Interviewer: What is the target, and where does the binder sit on it?

Designer: It is an HTH luxR-type domain-containing protein from Haloquadratum walsbyi, or possibly one domain of it. The site is mostly helical, mixing aromatic and aliphatic side chains with charged ones. Every structure and binding outcome here is computed rather than measured.

Interviewer: The target's sequence is: MDGSGGNIALSERQKEAWKLVEHENMSYGVAAEMMGITKDTLEKHLIACRQRKQDWQHTIEWMNGNSSNTEHE

The starting design, a 78-residue minibinder, is: SLIRRLLRIMRRTKRRLDRAKSEEEAVRIAREAVREILRVSGGNRAIVRLFLEGLYLLAPSSRVARAVERVQREFDRQ

Computed backbone of the complex, before any changes:
Amino acid sequence: MDGSGGNIALSERQKEAWKLVEHENMSYGVAAEMMGITKDTLEKHLIACRQRKQDWQHTIEWMNGNSSNTEHE
Amino acid sequence: SLIRRLLRIMRRTKRRLDRAKSEEEAVRIAREAVREILRVSGGNRAIVRLFLEGLYLLAPSSRVARAVERVQREFDRQ
């Protein structure tokens, strides 16, 4: 079965883009230049990372069982 | 279930990393998470990599991100 498409960890390039922009606060242009890629490619990397982060955030929040606001309507 | 146990480890580890006061403390916390995930998953390295990736994306600071990255690299060398 193709295990490379559905469960692939983020690539090293995707993680590098995330670090430069999110943790070192570089502009997209500067980060792209440092990585030797286009801004469009950088943005694609960041979209992938943001989606994965959001997936983790939603999973953990669901896991919290933090349902004190039960729907009773 | 295995998934619920793994996610519980993840949630606890994230909370501990959010409170870590040094990169060294964050490294210790991440290493402990690796050990717990390996124990619960029966040594599944792919699951460890997946969870470390999540901790990296959820890191609240570059200090914690660096710590998690160190543990990722350390784990990949084993």
């Amino acid at each position: 079965m193709d295990g490379s498409g559905g469960n692939i960890a983020l690539s090293e390039r995707q993680k590098e883009a995330w670090k430069l922009v999110e943790h070192e606060n570089m502009s997209y242009g500067v980060a792209a230049e440092m990585m030797g890629i286009t801004k469009d490619t950088l943005e694609k990397h960041l979209i992938a990372c943001r989606q994965r982060k959001q997936d983790w955030q939603h999973t953990i929040e669901w896991m919290n069982g933090n349902s004190s606001n039960t729907e009773h309507e | 279930s295995l998934i619920r146990r793994l996610l519980r480890i993840m949630r606890r580890t994230k909370r501990r990393l959010d409170r870590a006061k040094s990169e060294e403390e964050a490294v210790r916390i991440a290493r402990e998470a690796v050990r717990e995930i390996l124990r619960v998953s029966g040594g599944n390295r792919a699951i460890v990599r997946l969870f470390l990736e999540g901790l990296y994306l959820l890191a609240p600071s570059s200090r914690v991100a660096r710590a998690v990255e160190r543990v990722q690299r350390e784990f990949d060398r084993q």

Each step compares one substitution with the reference, the best design so far. Does E to L at position 69 make this a better binder?

Designer: No, it is predicted to be about the same. E69, on the binder's fourth helix, forms a salt bridge with target K19. Leucine has no lasting contact there, while binder L58 gains packing against target K53, which may offset the loss.

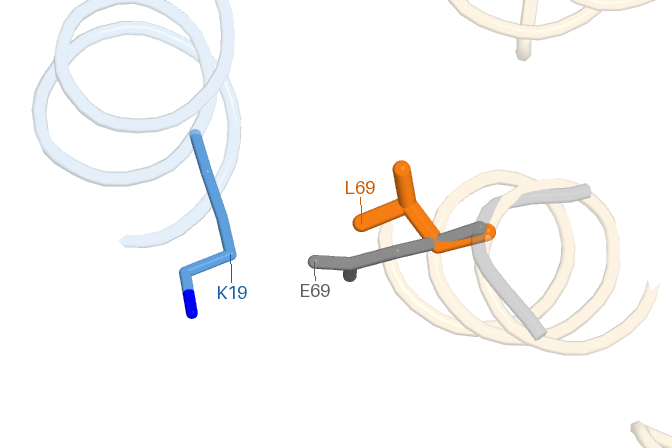
E to L at position 69 beside target K19, with the old side chain gray, the new one orange and target residues blue. Each close-up shows one of several predicted models, with close polar atoms joined by dashes; the description keeps to bonds found in a majority of the models.

Interviewer: Would choosing Y to D at position 56 give me a better binder?

Designer: No, an equivalent one, by prediction. This third-helix tyrosine rests against target W18, whereas aspartate makes a backbone hydrogen bond to target H23. Binder L58 gains contact with target K53, but binder E69 loses its salt bridge, so the changes may cancel.

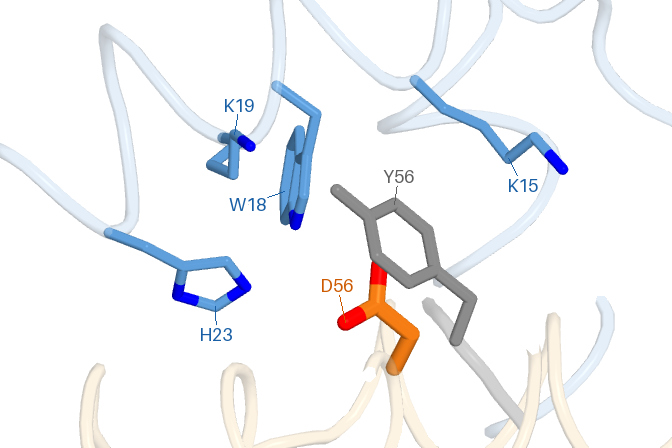
Y to D at position 56, with target K15, W18, K19 and H23.

Interviewer: What is your verdict on M to L at position 10?

Designer: Unfavourable; predicted binding goes down. Both side chains reach from the first helix to target W56 and I60, but with leucine, binder R11 stops packing against I60. The shorter, branched leucine may fit less comfortably than flexible methionine.

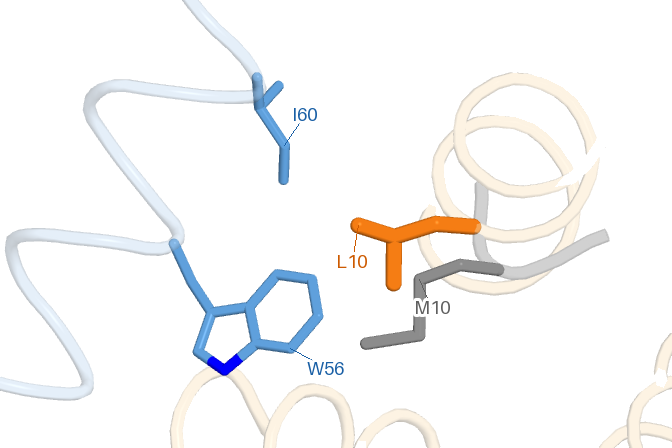
M to L at position 10, with target W56 and I60.

Interviewer: Does A to L at position 59 improve the binder?

Designer: No, it is predicted to be worse. This loop alanine only grazes target H23. With leucine, binder positions 59 and 56 make backbone hydrogen bonds to H23, and binder Y56 bonds to the backbone of target K15. However, binder F51 loses its packing against target W56, which may outweigh those gains.

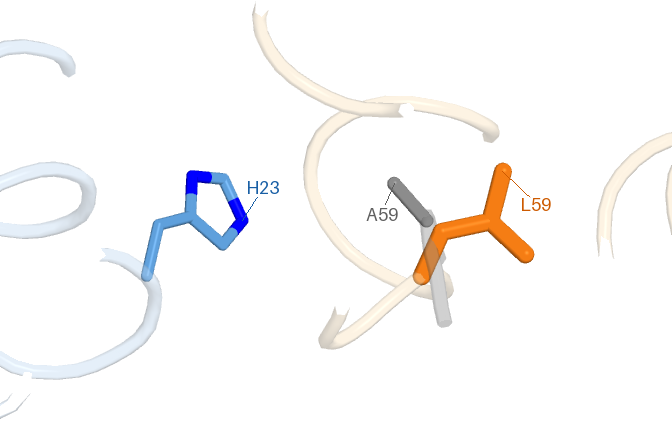
A to L at position 59, with target H23.

Interviewer: Would R to V at position 11 give me a better binder than I have now?

Designer: Yes, a better predicted binder, and it becomes the reference. The first-helix arginine lies against target I60 and hydrogen-bonds to target N64. Valine gives up the bond but keeps the packing, suggesting that a compact nonpolar side chain suits this hydrophobic patch better than a long, charged one.

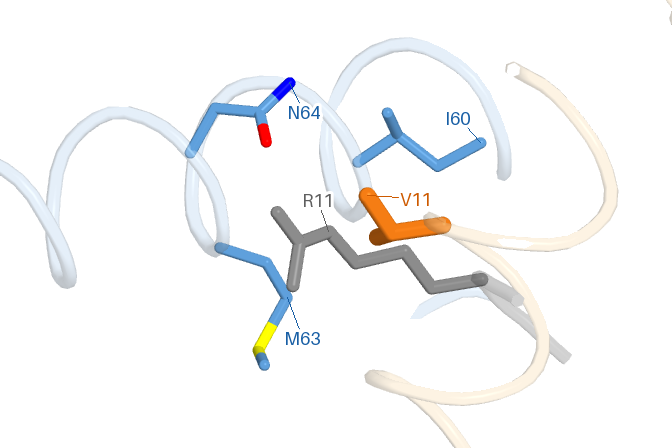
R to V at position 11, with target I60, M63 and N64.

Interviewer: How would you judge Y to N at position 56?

Designer: Favourably; computed binding goes up, so the reference now carries N56 alongside V11. Tyrosine leans on target W18 and H23, which asparagine only brushes, and binder L57 gains contact with target C49. A smaller residue may let that leucine settle in. Aspartate is small too and brings no gain, but it is charged and its comparison lacks V11.

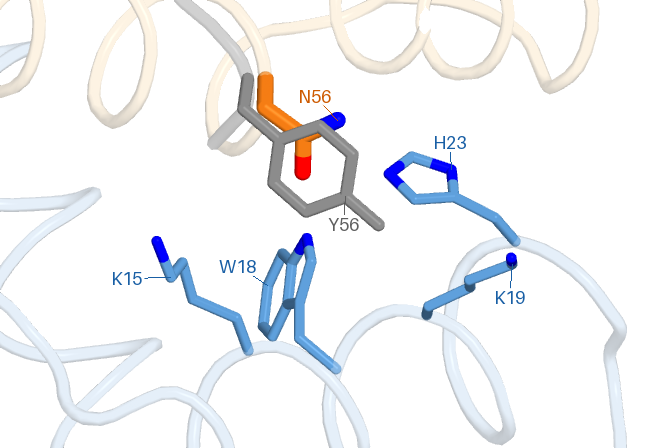
Y to N at position 56, with target K15, W18, K19 and H23.

Interviewer: Does G to P at position 54 make a better binder?

Designer: No, a far worse one in the predictions. Proline packs against target W56, which glycine hardly reaches, and binder M10 and E53 gain contacts. But binder L57 loses target C49, and binder L58 loses target W56. Proline lacks the backbone hydrogen that helices depend on, so it probably distorts the third helix.

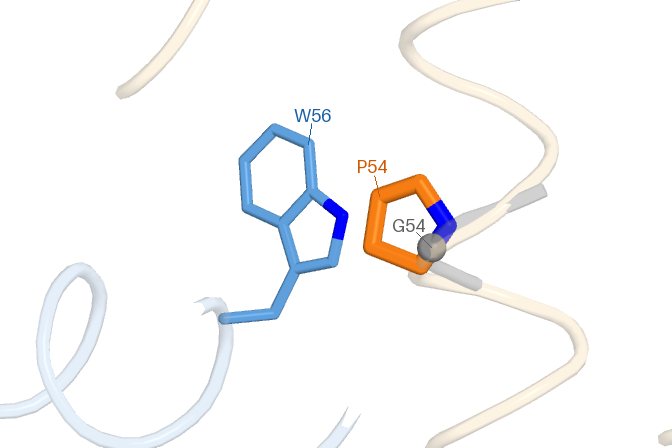
G to P at position 54, with target W56.

Interviewer: Would I be better off with L to M at position 2?

Designer: No, expect an equivalent binder. Neither side chain makes a lasting target contact from this end of the first helix, so the exchange has little to act on.

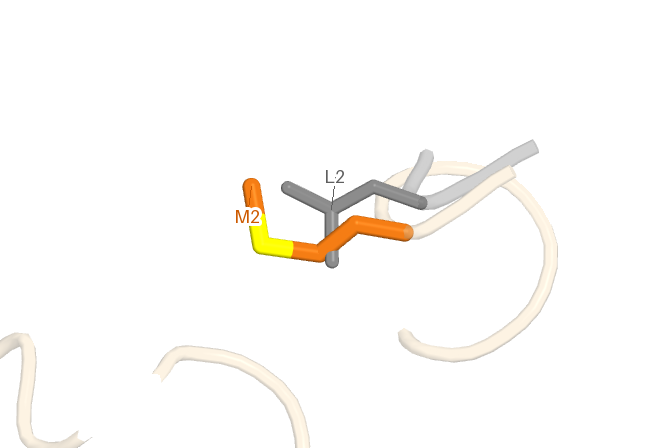
L to M at position 2, with no target residue near enough to draw.

Interviewer: What verdict would you give L to M at position 50?

Designer: Neutral; modelled binding is flat. This third-helix leucine skims target S4, R52 and W56, and methionine skims only W56. Binder L7 picks up target M1, to no evident benefit. Either hydrophobic side chain seems adequate for such light contact.

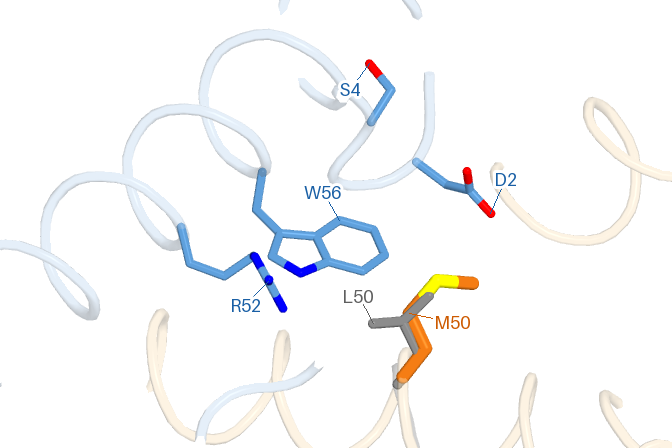
L to M at position 50, with target D2, S4, R52 and W56.

Interviewer: Does E to Q at position 69 help?

Designer: No, predicted binding is worse. Glutamate packs against target K19 and forms a salt bridge with it, while neutral glutamine only grazes target K19 and H23. Losing the charge pair may matter in this reference, but leucine is tolerated in the starting design, so the need for an acid is not general.

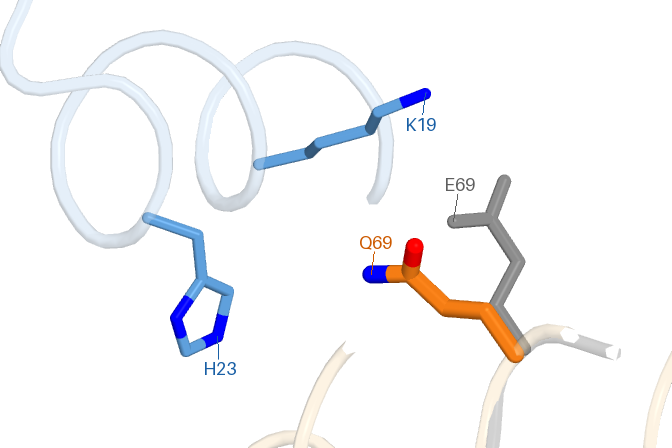
E to Q at position 69, with target K19 and H23.

Interviewer: Would choosing L to K at position 57 give me a better binder?

Designer: No, one predicted to be far worse. This third-helix leucine nestles among target L10, W18, C49, R52 and K53. The lysine variant cannot be placed reliably, so its contacts are unknown. A positive charge is presumably unwelcome in a hydrophobic pocket bordered by basic residues.

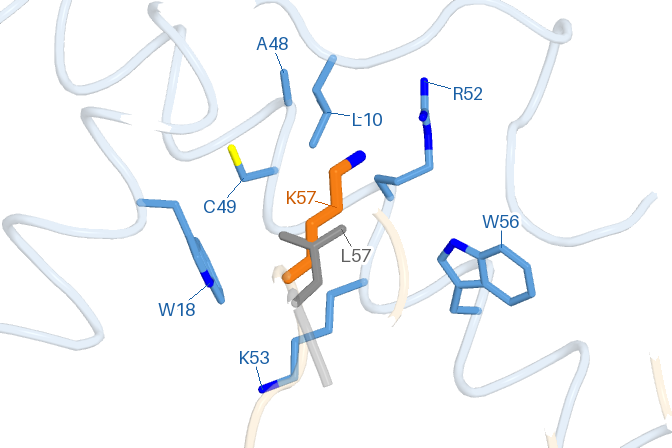
L to K at position 57, laid onto the reference's pose, with target residues including L10, W18, C49, R52 and K53.

Interviewer: What is the verdict on A to E at position 59?

Designer: Unfavourable; computed binding falls sharply. Glutamate, like alanine, only brushes target H23 from the loop, so the contacts do not explain the drop.

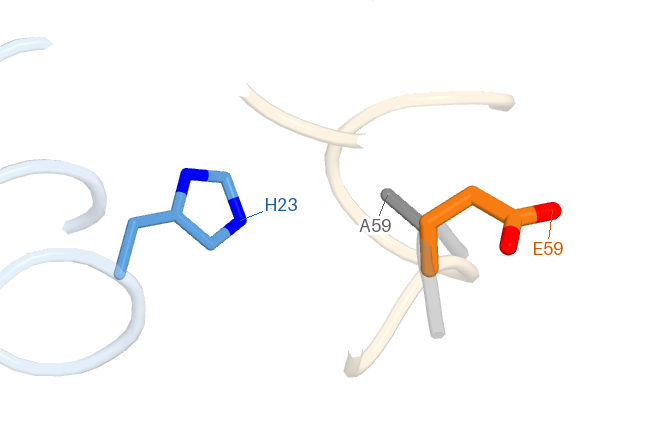
A to E at position 59, with target H23.

Interviewer: Does A to Y at position 59 make it a better binder?

Designer: No, a far worse one, by prediction. Tyrosine still hardly reaches target H23. Binder M10 gains target I60 and binder L50 gains target I8, but binder F51 loses target W56, and binder S62 loses its hydrogen bond to the H23 backbone. Since leucine, glutamate and tyrosine all do worse, this loop may need a small residue.

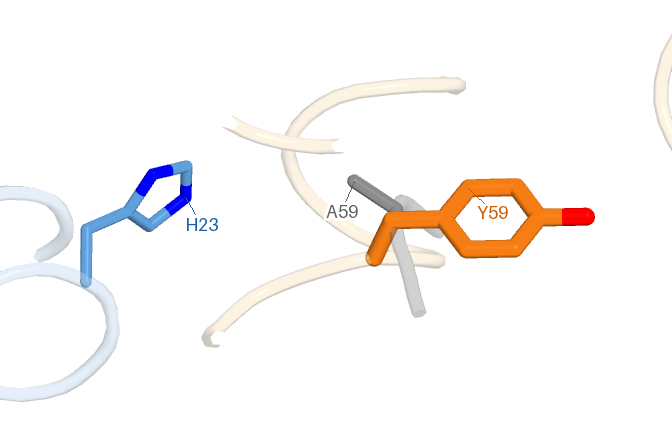
A to Y at position 59, with target H23.

Interviewer: Would L to I at position 57 improve on what I have?

Designer: No, expect a far worse binder. Isoleucine keeps target W18, C49 and K53 but loses target L10 and R52. It has leucine's size but branches nearer the backbone, so the pocket appears to select for shape as well as hydrophobicity.

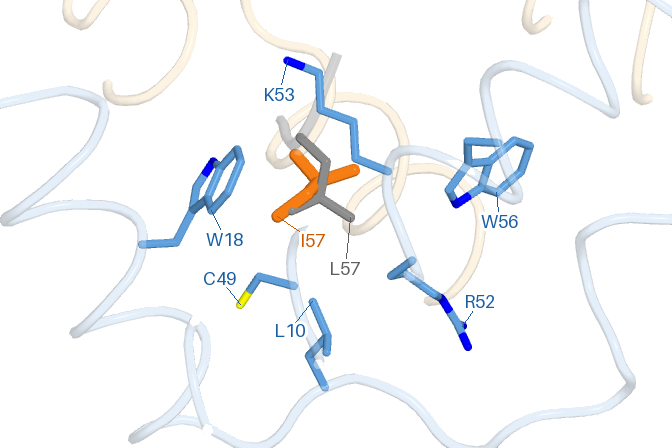
L to I at position 57, with target L10, W18, C49, R52, K53 and W56.

Interviewer: How do you rate L to Q at position 58?

Designer: Unfavourably; predicted binding drops steeply. This third-helix leucine lies against target W56 and Q57, and with glutamine no reliable bound arrangement emerges. A polar amide is probably a poor replacement for a nonpolar surface against the tryptophan ring.

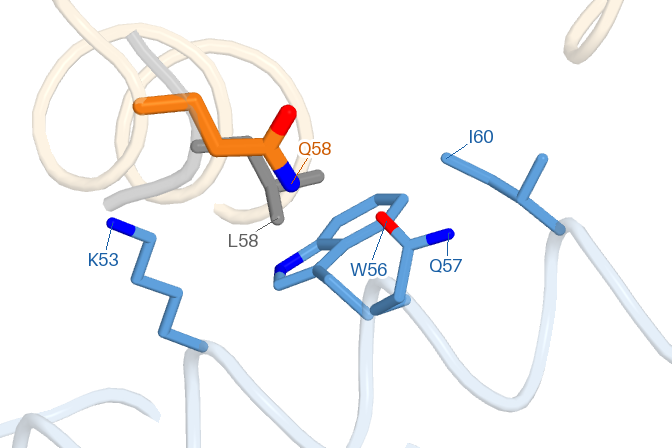
L to Q at position 58, with target K53, W56, Q57 and I60.

Interviewer: Does S to T at position 61 improve the binder?

Designer: No, it is about the same in the predictions. Both small hydroxyl residues only graze target H23 from the loop, and the added methyl group finds no new packing.

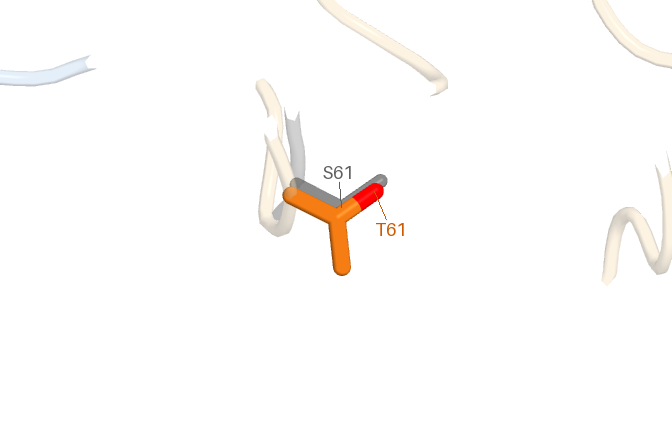
S to T at position 61, with no target residue near enough to draw.

Interviewer: Would R to L at position 4 give me a better binder?

Designer: No, an equivalent one, as modelled. The first-helix arginine skims target W62, M63 and H72, while leucine packs against W62 and M63. That looks like a good hydrophobic match, and the contacts do not explain why it brings no gain.

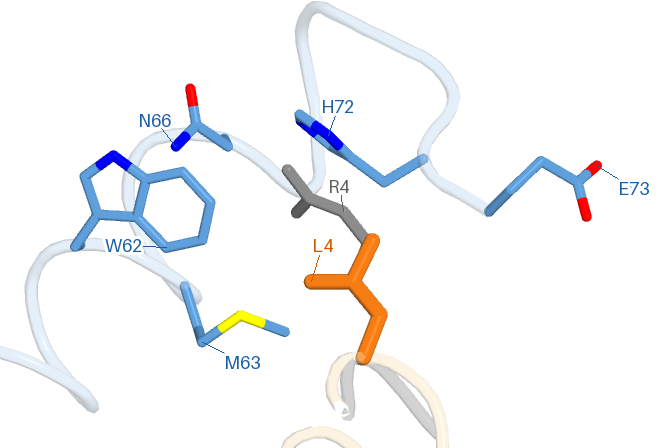
R to L at position 4, with target W62, M63, N66, H72 and E73.

Interviewer: What verdict does R to H at position 8 get?

Designer: Neutral; predicted binding is flat. Either residue only brushes target M63 from the first helix, which suggests that the position contributes little.

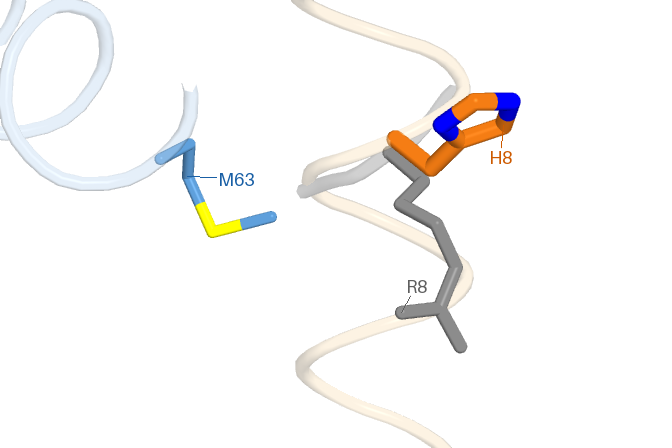
R to H at position 8, with target M63.

Interviewer: Does L to F at position 57 make a better binder?

Designer: No, it is predicted to be far worse. Phenylalanine meets the same target residues as leucine, and binder L50 gains target W56, but binder E53 loses its packing against target L10. The larger ring may crowd the pocket, though the contacts alone hardly account for so large a fall.

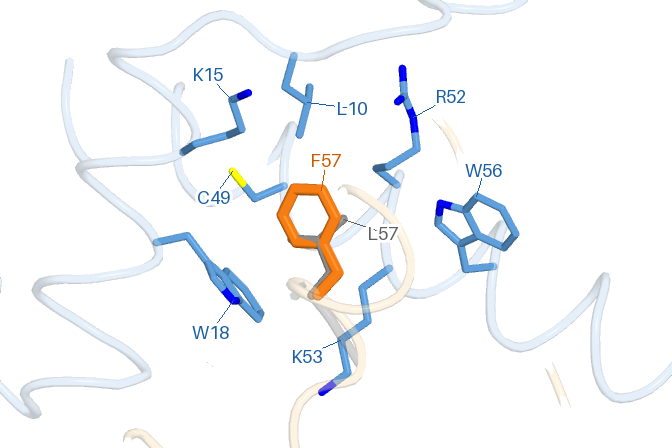
L to F at position 57, with target residues including L10, W18, C49, R52 and K53.

Interviewer: Which design comes out best overall?

Designer: The one carrying R to V at position 11 and Y to N at position 56, which is predicted to bind far better than the start, with a confidently modelled interface. Its sequence is: SLIRRLLRIMVRTKRRLDRAKSEEEAVRIAREAVREILRVSGGNRAIVRLFLEGLNLLAPSSRVARAVERVQREFDRQ

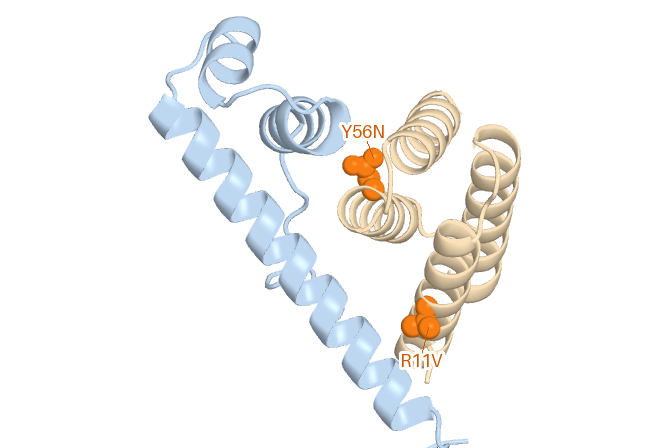
The final complex, with the target pale blue, the binder pale orange and the substituted V11 and N56 side chains as orange spheres.

Interviewer: So what does this target want from a binder?

Designer: The predictions favour a closely fitted hydrophobic centre on the binder's third helix: leucine at 57 in the pocket of target L10, W18, C49, R52 and K53, and leucine at 58 against target W56 and Q57. On the first helix, they favour methionine at 10 against target W56 and compact valine at 11 against target I60 and M63. Around these, they prefer small, neutral asparagine at 56 and, in the final design, glutamate at 69 facing target K19.

Binder L7 and F51 add packing, binder E53 pairs with target R52, and binder S62 bonds to the backbone of target H23, though no substitution tests them directly. The predictions argue against proline at 54, larger residues in place of alanine at 59, a polar replacement at 58, and a change of charge or shape at 57, even one as conservative as isoleucine.